# Reshaping a minibinder against an Alcanivorax lipoprotein

Our target was a DUF6694 family lipoprotein from Alcanivorax, possibly one domain of it: MKGCVRLLFMMVALWLAGCAGPRIDGTSEESLLQTIDQVRASLPEDLHSQFNEALMLVAFSQIGQEYVAATSPEELAAAAEQVRSGLDSLSANQILRQARAIRAREQKMKSRESHRETP

We began with this 73-residue minibinder: DKKKELVNAIKKLFKFFFKLFGGSFDLEYMKRLMRRFVRRVFKAFGLSEEEIEEAEEELEEFIDELEEEANNQ

The two are predicted to dock like this:
Amino acid sequence: MKGCVRLLFMMVALWLAGCAGPRIDGTSEESLLQTIDQVRASLPEDLHSQFNEALMLVAFSQIGQEYVAATSPEELAAAAEQVRSGLDSLSANQILRQARAIRAREQKMKSRESHRETP
Amino acid sequence: DKKKELVNAIKKLFKFFFKLFGGSFDLEYMKRLMRRFVRRVFKAFGLSEEEIEEAEEELEEFIDELEEEANNQ
């Protein structure tokens, strides 16, 4: 029965290795695309759809309200660098967590707007 | 010409996003996010609703072209 604790530690270590595994390398477009595939593959297959949605949400957030408020066509054309920089060094779980935070902020803003407009 | 520069800049950005997501991603979800993004950007630049709608149609056609190119490779 004492082997169950060691087995549990090995299973946790495998999960931590997955969480501490591949990270996005945003230093170039080619490295970004390649490491996104690696990071996605580190997740169970049933989470790949959730990861894809989370990745898109996080990527769009890098060029969100603050960037748009300061925009010119030149700054907008450079948005890909902002996305690469913002995704750099993120793991799969960090992307999923950031997407949850973004969704929560958007829901909170929608709830606040509804309260302000309710007579 | 500011509108044309904005559309071209957004096309480069969509091409970049399509490389990130297009092979493993729900195209309709990508179009929906891109539509929200385009409206926020063009409104910030002061474009009219008519100009925004024209740009959205052009950009959606561009996304469809990117998908067809990816399928032909």
């Amino acid at each position: 029965m004492k082997g169950c604790v060691r087995l549990l530690f090995m299973m946790v270590a495998l999960w931590l290795a997955g969480c501490a595994g591949p990270r996005i390398d945003g230093t170039s477009e080619e490295s970004l695309l390649q490491t996104i595939d690696q990071v996605r593959a580190s997740l169970p297959e049933d989470l790949h759809s959730q990861f894809n949605e989370a990745l898109m949400l996080v990527a769009f957030s890098q060029i969100g309200q603050e960037y748009v408020a300061a925009t010119s066509p030149e700054e907008l054309a450079a948005a890909a660098e902002q996305v690469r920089s913002g995704l750099d060094s993120l793991s799969a779980n960090q992307i999923l967590r950031q997407a949850r935070a973004i969704r929560a902020r958007e829901q909170k803003m929608k709830s606040r707007e509804s309260h302000r407009e309710t007579p | 010409d500011k509108k044309k520069e904005l559309v071209n800049a957004i096309k480069k950005l969509f091409k970049f996003f399509f490389k990130l997501f297009g092979g493993s991603f729900d195209l309709e979800y990508m179009k929906r996010l891109m539509r929200r993004f385009v409206r926020r950007v063009f409104k910030a630049f002061g474009l009219s609703e008519e100009e925004i709608e024209e740009a959205e149609e052009e950009l959606e056609e561009f996304i469809d072209e990117l998908e067809e190119e990816a399928n032909n490779q």

The site was largely helical and hydrophobic, running from target Leu32 past Met56 and Phe60 to Leu76 and Val83, with charged residues around it. Two binder helices and their connecting loop lay against it. All structures and binding effects here came from model predictions, not experiments.

A script chose the substitutions, always applying them to the best design so far, which we'll call the template. Substituted residues always belong to the binder.

## Round 1

We started with p.Leu20Tyr, p.Phe37Leu and p.Val41Ser. Leu20 had rested on target Leu32, Leu33 and Ile36, and Phe37 on target Phe60 and Ile63, while Val41 grazed target Val68 and Leu76.

This variant's predicted binding was weaker than the template's, and it found no reliable pose. Adding hydroxyls beside greasy surfaces may have been costly, but we couldn't single out a culprit.

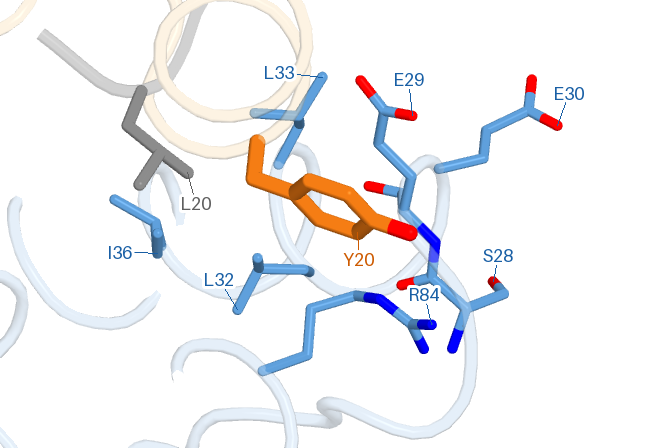
p.Leu20Tyr, overlaid on the earlier pose near target Leu32, Leu33 and Ile36, with the old side chain gray, the new orange and the target blue. Here and below, any dashes link polar atoms that lie close in one sampled model; the description keeps to bonds found in a majority of the models.

## Round 2

Next came p.Leu13Trp, p.Lys19Arg and p.Phe21Trp. Leu13 had touched target Ile63 and Ala79, and Phe21 target Leu55 and Met56. Lys19 had formed a salt bridge with target Glu29.

The set hurt predicted binding, leaving the binder's placement uncertain. Arginine kept the charge, so crowding by the tryptophans seemed the likelier explanation.

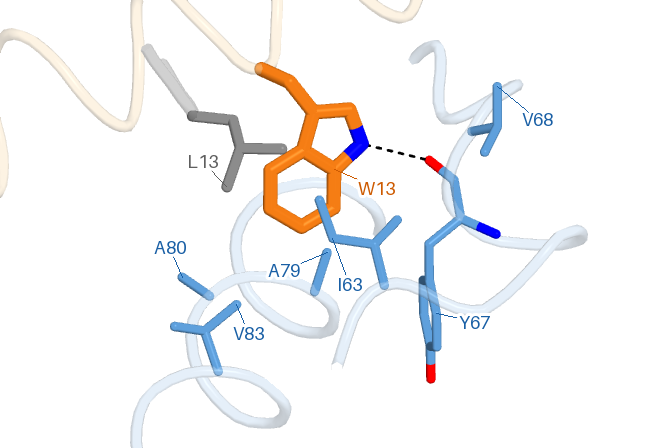
p.Leu13Trp near target Ile63, Ala79 and Val83.

## Round 3

Here we had p.Leu20Glu, p.Arg36Glu and p.Phe37Ile. Leu20 and Phe37 had made the hydrophobic contacts we just saw, and Arg36 had paired with target Glu106.

Predicted engagement faded, and no convincing complex emerged. One glutamate would have faced leucines and the other a like charge, so either could have contributed.

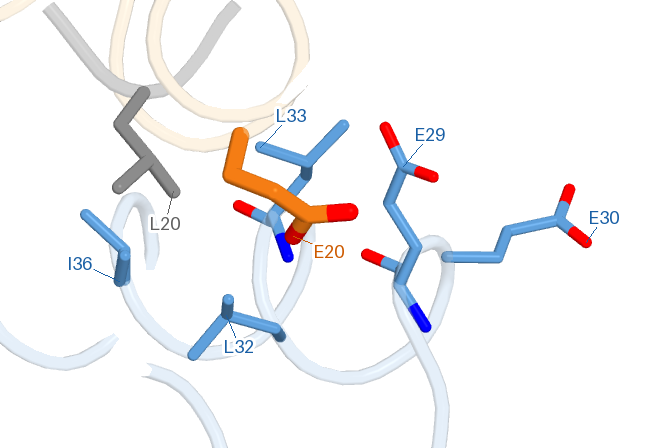
p.Leu20Glu, overlaid on the earlier pose beside target Leu32, Leu33 and Ile36.

## Round 4

This round combined p.Phe17Tyr, p.Leu20Phe and p.Phe25Tyr. Phe17 had met target Ala59, Phe60, Ile63 and Val83. Leu20 had lain beside target Ile36, and Phe25 against target Met56.

The sequence was predicted to bind more loosely, with no trustworthy pose. Every side chain grew, and perhaps the interface lacked room.

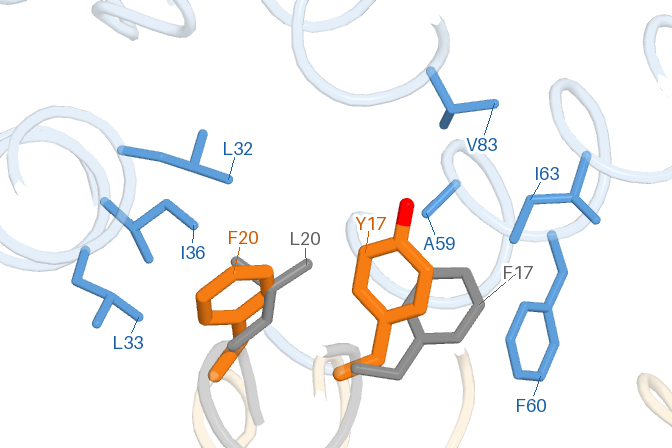
p.Leu20Phe and p.Phe17Tyr near target Leu32, Ile36, Phe60 and Ile63.

## Round 5

Now take p.Leu33Met alone. Binder Leu33 had contacted target Met56 and Phe60.

The substitution yielded a binder predicted to match the template, which stayed. Met33 kept only Phe60, which binder Met30 also reached, and Ser24 lost its backbone hydrogen bond to target Asn52. The gains and losses apparently balanced.

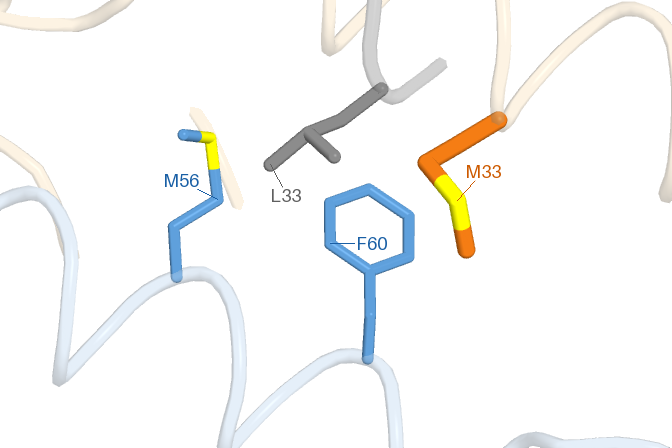
p.Leu33Met beside target Met56 and Phe60.

## Round 6

Then came p.Phe16Lys, p.Leu33Ile and p.Phe37Ile. Phe16 had nestled among target Leu32, Ala80, Val83 and Arg84, while binder Leu33 and Phe37 shared target Phe60.

The computed outcome was a loss, without a dependable pose. Putting a charge in that mostly hydrophobic niche was a plausible cause, though the isoleucines might also have mattered.

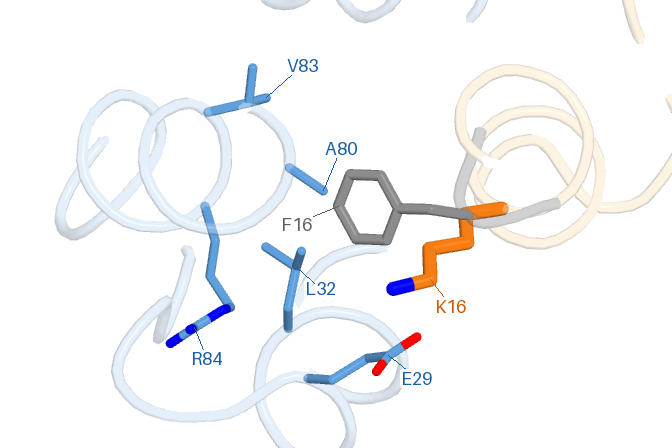
p.Phe16Lys near target Leu32, Ala80, Val83 and Arg84.

## Round 7

Consider p.Phe17Ile, p.Ser24Asp and p.Phe45Asn. Phe17 had filled the space around target Phe60 and Ile63, Ser24 had made its backbone bond to target Asn52, and Phe45 had covered target Thr71, Ser72 and Pro73.

Predicted binding was stronger, and this became the template. Ile17 retained only Phe60, Asp24 preserved the Asn52 bond, and Asn45 hydrogen-bonded to the Thr71 backbone. Binder Leu20 gained a backbone hydrogen bond to target Arg40, and Phe21 reached Asn52. Shedding bulk may have let the binder settle differently, but no substitution could claim sole credit.

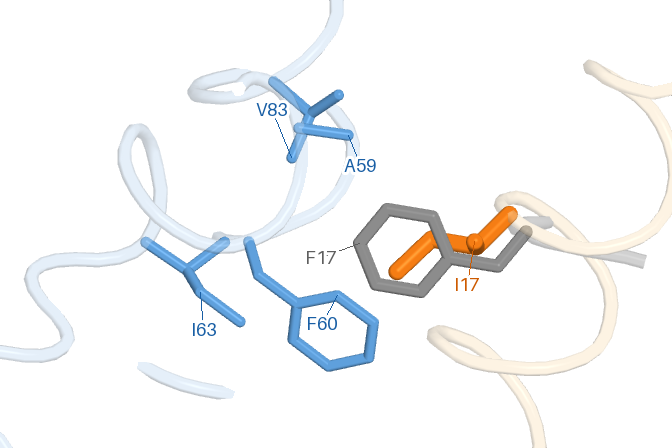
p.Phe17Ile near target Ala59, Phe60, Ile63 and Val83.

## Round 8

Let's turn to p.Leu20Met. Leu20 now touched target Leu32 and Ile36 and bonded to Arg40.

Predicted binding hardly changed, so we kept leucine. Methionine preserved those contacts and added target Leu33 and Leu55. Its flexible chain seemed to fit, although the wider reach bought nothing.

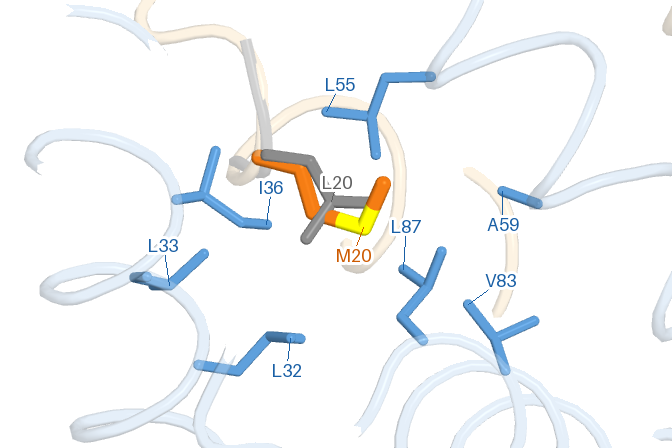
p.Leu20Met among target Leu32, Leu33, Ile36 and Leu55.

## Round 9

Here p.Leu33Met accompanied p.Phe37Val. Binder Leu33 had lain on target Met56 and Phe60, and Phe37 by now on target Ile63 and Leu76.

Predicted engagement intensified greatly, and both substitutions were carried forward. Met33 held Phe60, Val37 merely brushed target Ile63, Tyr67 and Leu76, and binder Leu6 reached target Ser72. Since p.Leu33Met had been neutral on an earlier template, relief of crowding at 37 was an appealing inference, but valine was never tested alone.

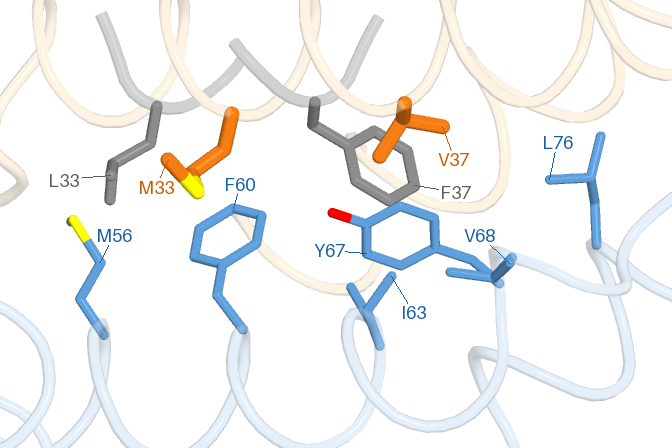
p.Phe37Val and p.Leu33Met near target Met56, Phe60, Ile63 and Leu76.

## Round 10

Next was p.Phe25Val, in the binder's loop, where the ring by now only skimmed target Met56.

This sequence was predicted to bind more tightly and became the template. Valine skimmed Met56 too, so the contacts didn't explain the gain.

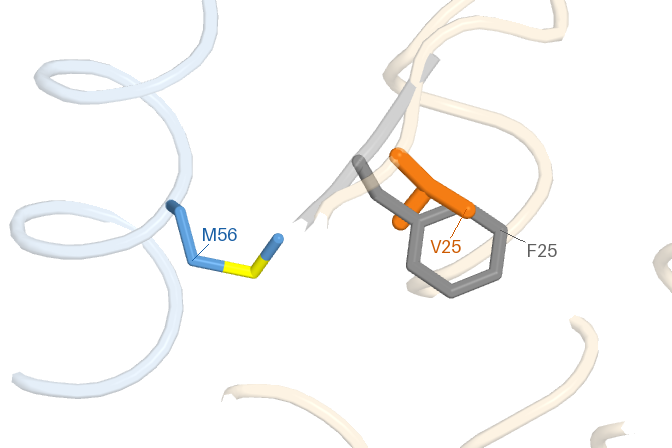
p.Phe25Val beside target Met56.

## Round 11

We moved to p.Ile10Leu, p.Phe21Leu and p.Asp26Asn. Ile10 had touched target Leu76, and Phe21 target Asn52, Leu55 and Met56. Asp26 had lightly contacted Met56.

Together they yielded a binder modelled as equivalent, and the template stood. The leucines kept the hydrophobic contacts, and Leu21 made a backbone bond to Asn52. Asn26 hydrogen-bonded to target Glu53, but binder Asp24 lost a hydrogen bond to Asn52, perhaps offsetting it.

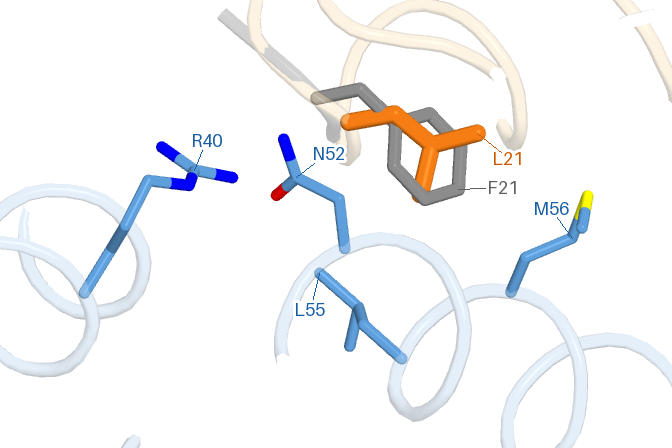
p.Phe21Leu near target Asn52, Leu55 and Met56.

## Round 12

This round paired p.Asp26Asn with p.Met30Phe. Asp26 had sat at the edge of target Met56, and Met30 against target Phe60.

Against the template, the prediction was a wash, and neither was kept. Asn26 bonded to target Glu53 and leaned on Met56. Phe30 simply inherited Phe60, suggesting that a ring offered little extra.

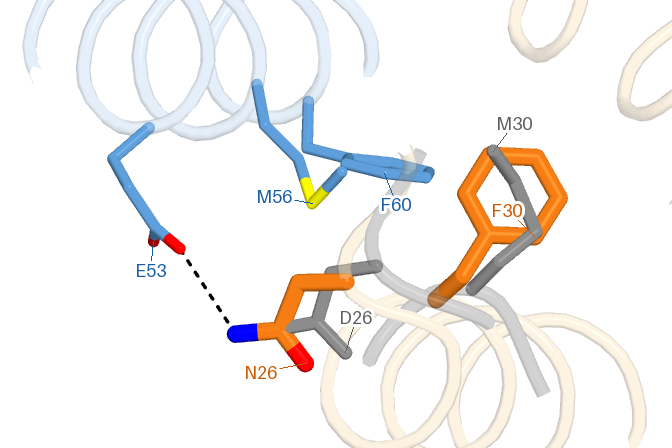
p.Met30Phe and p.Asp26Asn near target Glu53, Met56 and Phe60.

## Round 13

Now consider p.Asp1Ser, p.Asp26Asn and p.Tyr29Leu. Asp1 had no lasting target contact, Asp26 had grazed target Met56, and Tyr29 had spanned target Met56, Leu57 and Phe60.

This variant's computed binding was stronger, making it the template. Ser1 stayed clear, Asn26 bonded to target Glu53, and Leu29 settled on Glu53 and Met56. Binder Arg36 regained its salt bridge to target Glu106, while Met30 left Phe60. An amide should suit Glu53 better than an acid, yet Asn26 had also appeared in ties, so its partners probably mattered.

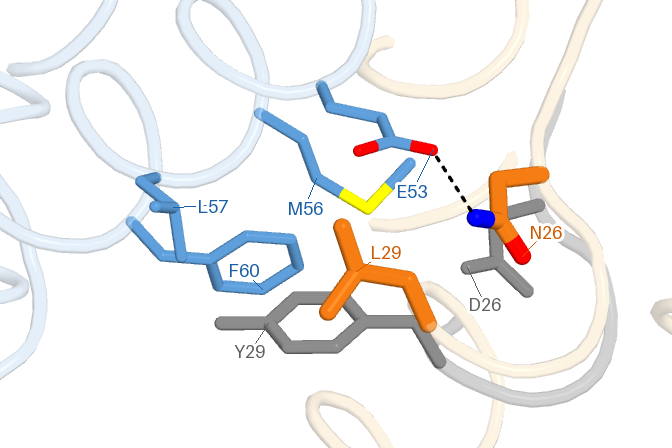
p.Tyr29Leu and p.Asp26Asn near target Glu53, Met56, Leu57 and Phe60.

## Round 14

Let's look at p.Ala9Ile with p.Val41Ala. Ala9 had contacted target Pro73 and Leu76, and Val41 that same leucine.

The pair left predicted binding about the same and was set aside. Ile9 added target Ala77, but Ala41 made only glancing contacts and binder Ile10 lost Leu76. Packing seemed merely to have been redistributed.

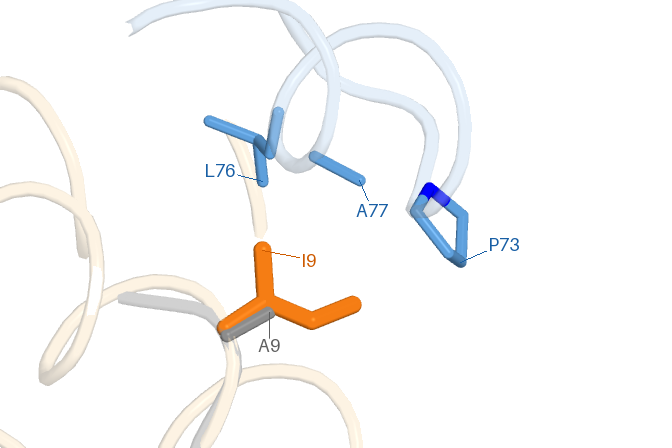
p.Ala9Ile near target Pro73, Leu76 and Ala77.

## Round 15

Here p.Leu20Met came with p.Arg36Phe. Leu20 had sat against target Leu32 and Ile36, and Arg36 had bridged to target Glu106.

Predicted engagement faded. Met20 exchanged Leu32 for target Leu33, Leu55 and Leu87, while Phe36 scarcely reached target Gly64. Methionine had been tolerated earlier, so suspicion fell on the lost salt bridge.

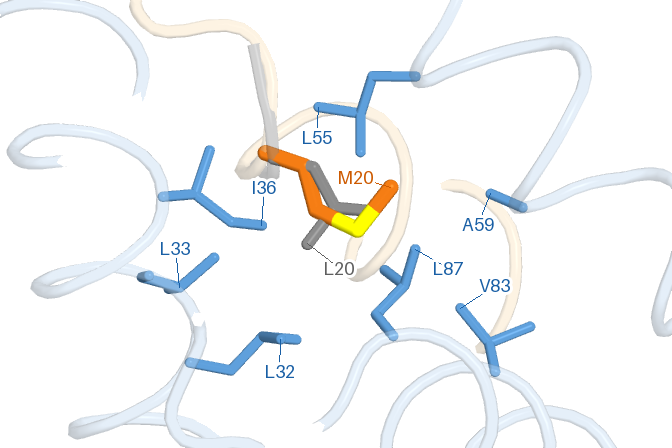
p.Leu20Met among target Leu32, Leu33, Ile36, Leu55 and Leu87.

## Round 16

Take p.Leu20Val by itself. Leu20 had touched target Leu32 and Ile36, its backbone bonded to target Arg40.

The sequence was predicted to bind far more loosely. Valine lost all of that and touched only target Leu55, and the backbone bonds from binder Phe21 and Asp24 to target Asn52 disappeared. Unlike leucine or methionine, it was probably too short to seat this end of the helix.

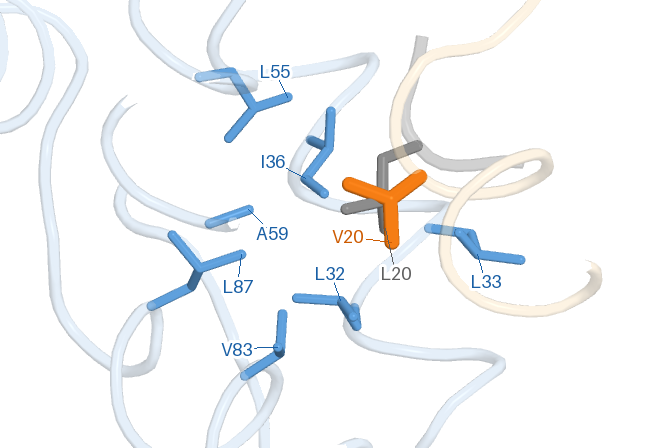
p.Leu20Val near target Leu32, Ile36 and Leu55.

## What this target wants

The best design came from round 13: SKKKELVNAIKKLFKFIFKLFGGDVNLELMKRMMRRVVRRVFKANGLSEEEIEEAEEELEEFIDELEEEANNQ

It carried the substitutions from rounds 7, 9, 10 and 13, and was predicted to bind far better than the start, with a confidently modelled interface.

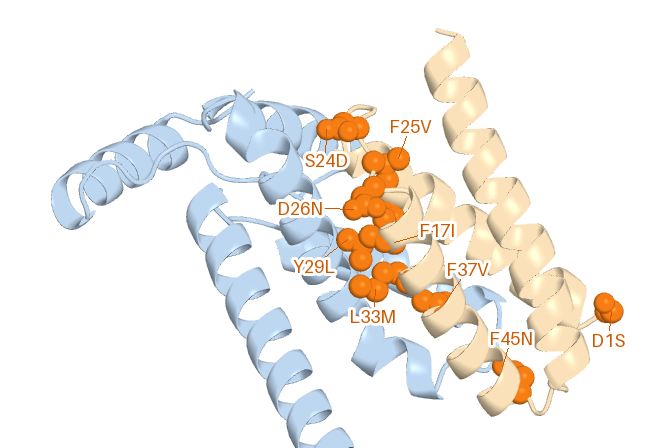
The final complex, with the target pale blue, the binder pale orange and side chains changed from the start as orange spheres.

The predictions favored a hydrophobic binder face: Ala9, Ile10 and Val41 on target Leu76, Leu13 on target Ile63, Phe16 on target Leu32 and Val83, and Phe21 on target Leu55 and Met56. Position 20 gave the clearest lesson, calling for the reach of leucine or methionine toward target Ile36.

They also favored aliphatic side chains over the original rings at binder positions 17, 25, 29 and 37, though only 25 was tested alone. Binder Phe14, Ile17 and Met33 covered target Phe60. Around this core, the preferred design paired binder Lys19 with target Glu29, Arg36 with target Glu106 and Asn26 with target Glu53, and made backbone bonds to target Arg40 and Asn52.

Above all, the predictions argued against shortening position 20 to valine. More tentatively, since these changes came in groups, they discouraged charges at 16 or 20, larger aromatics along the first helix, and giving up the positive charge at 36.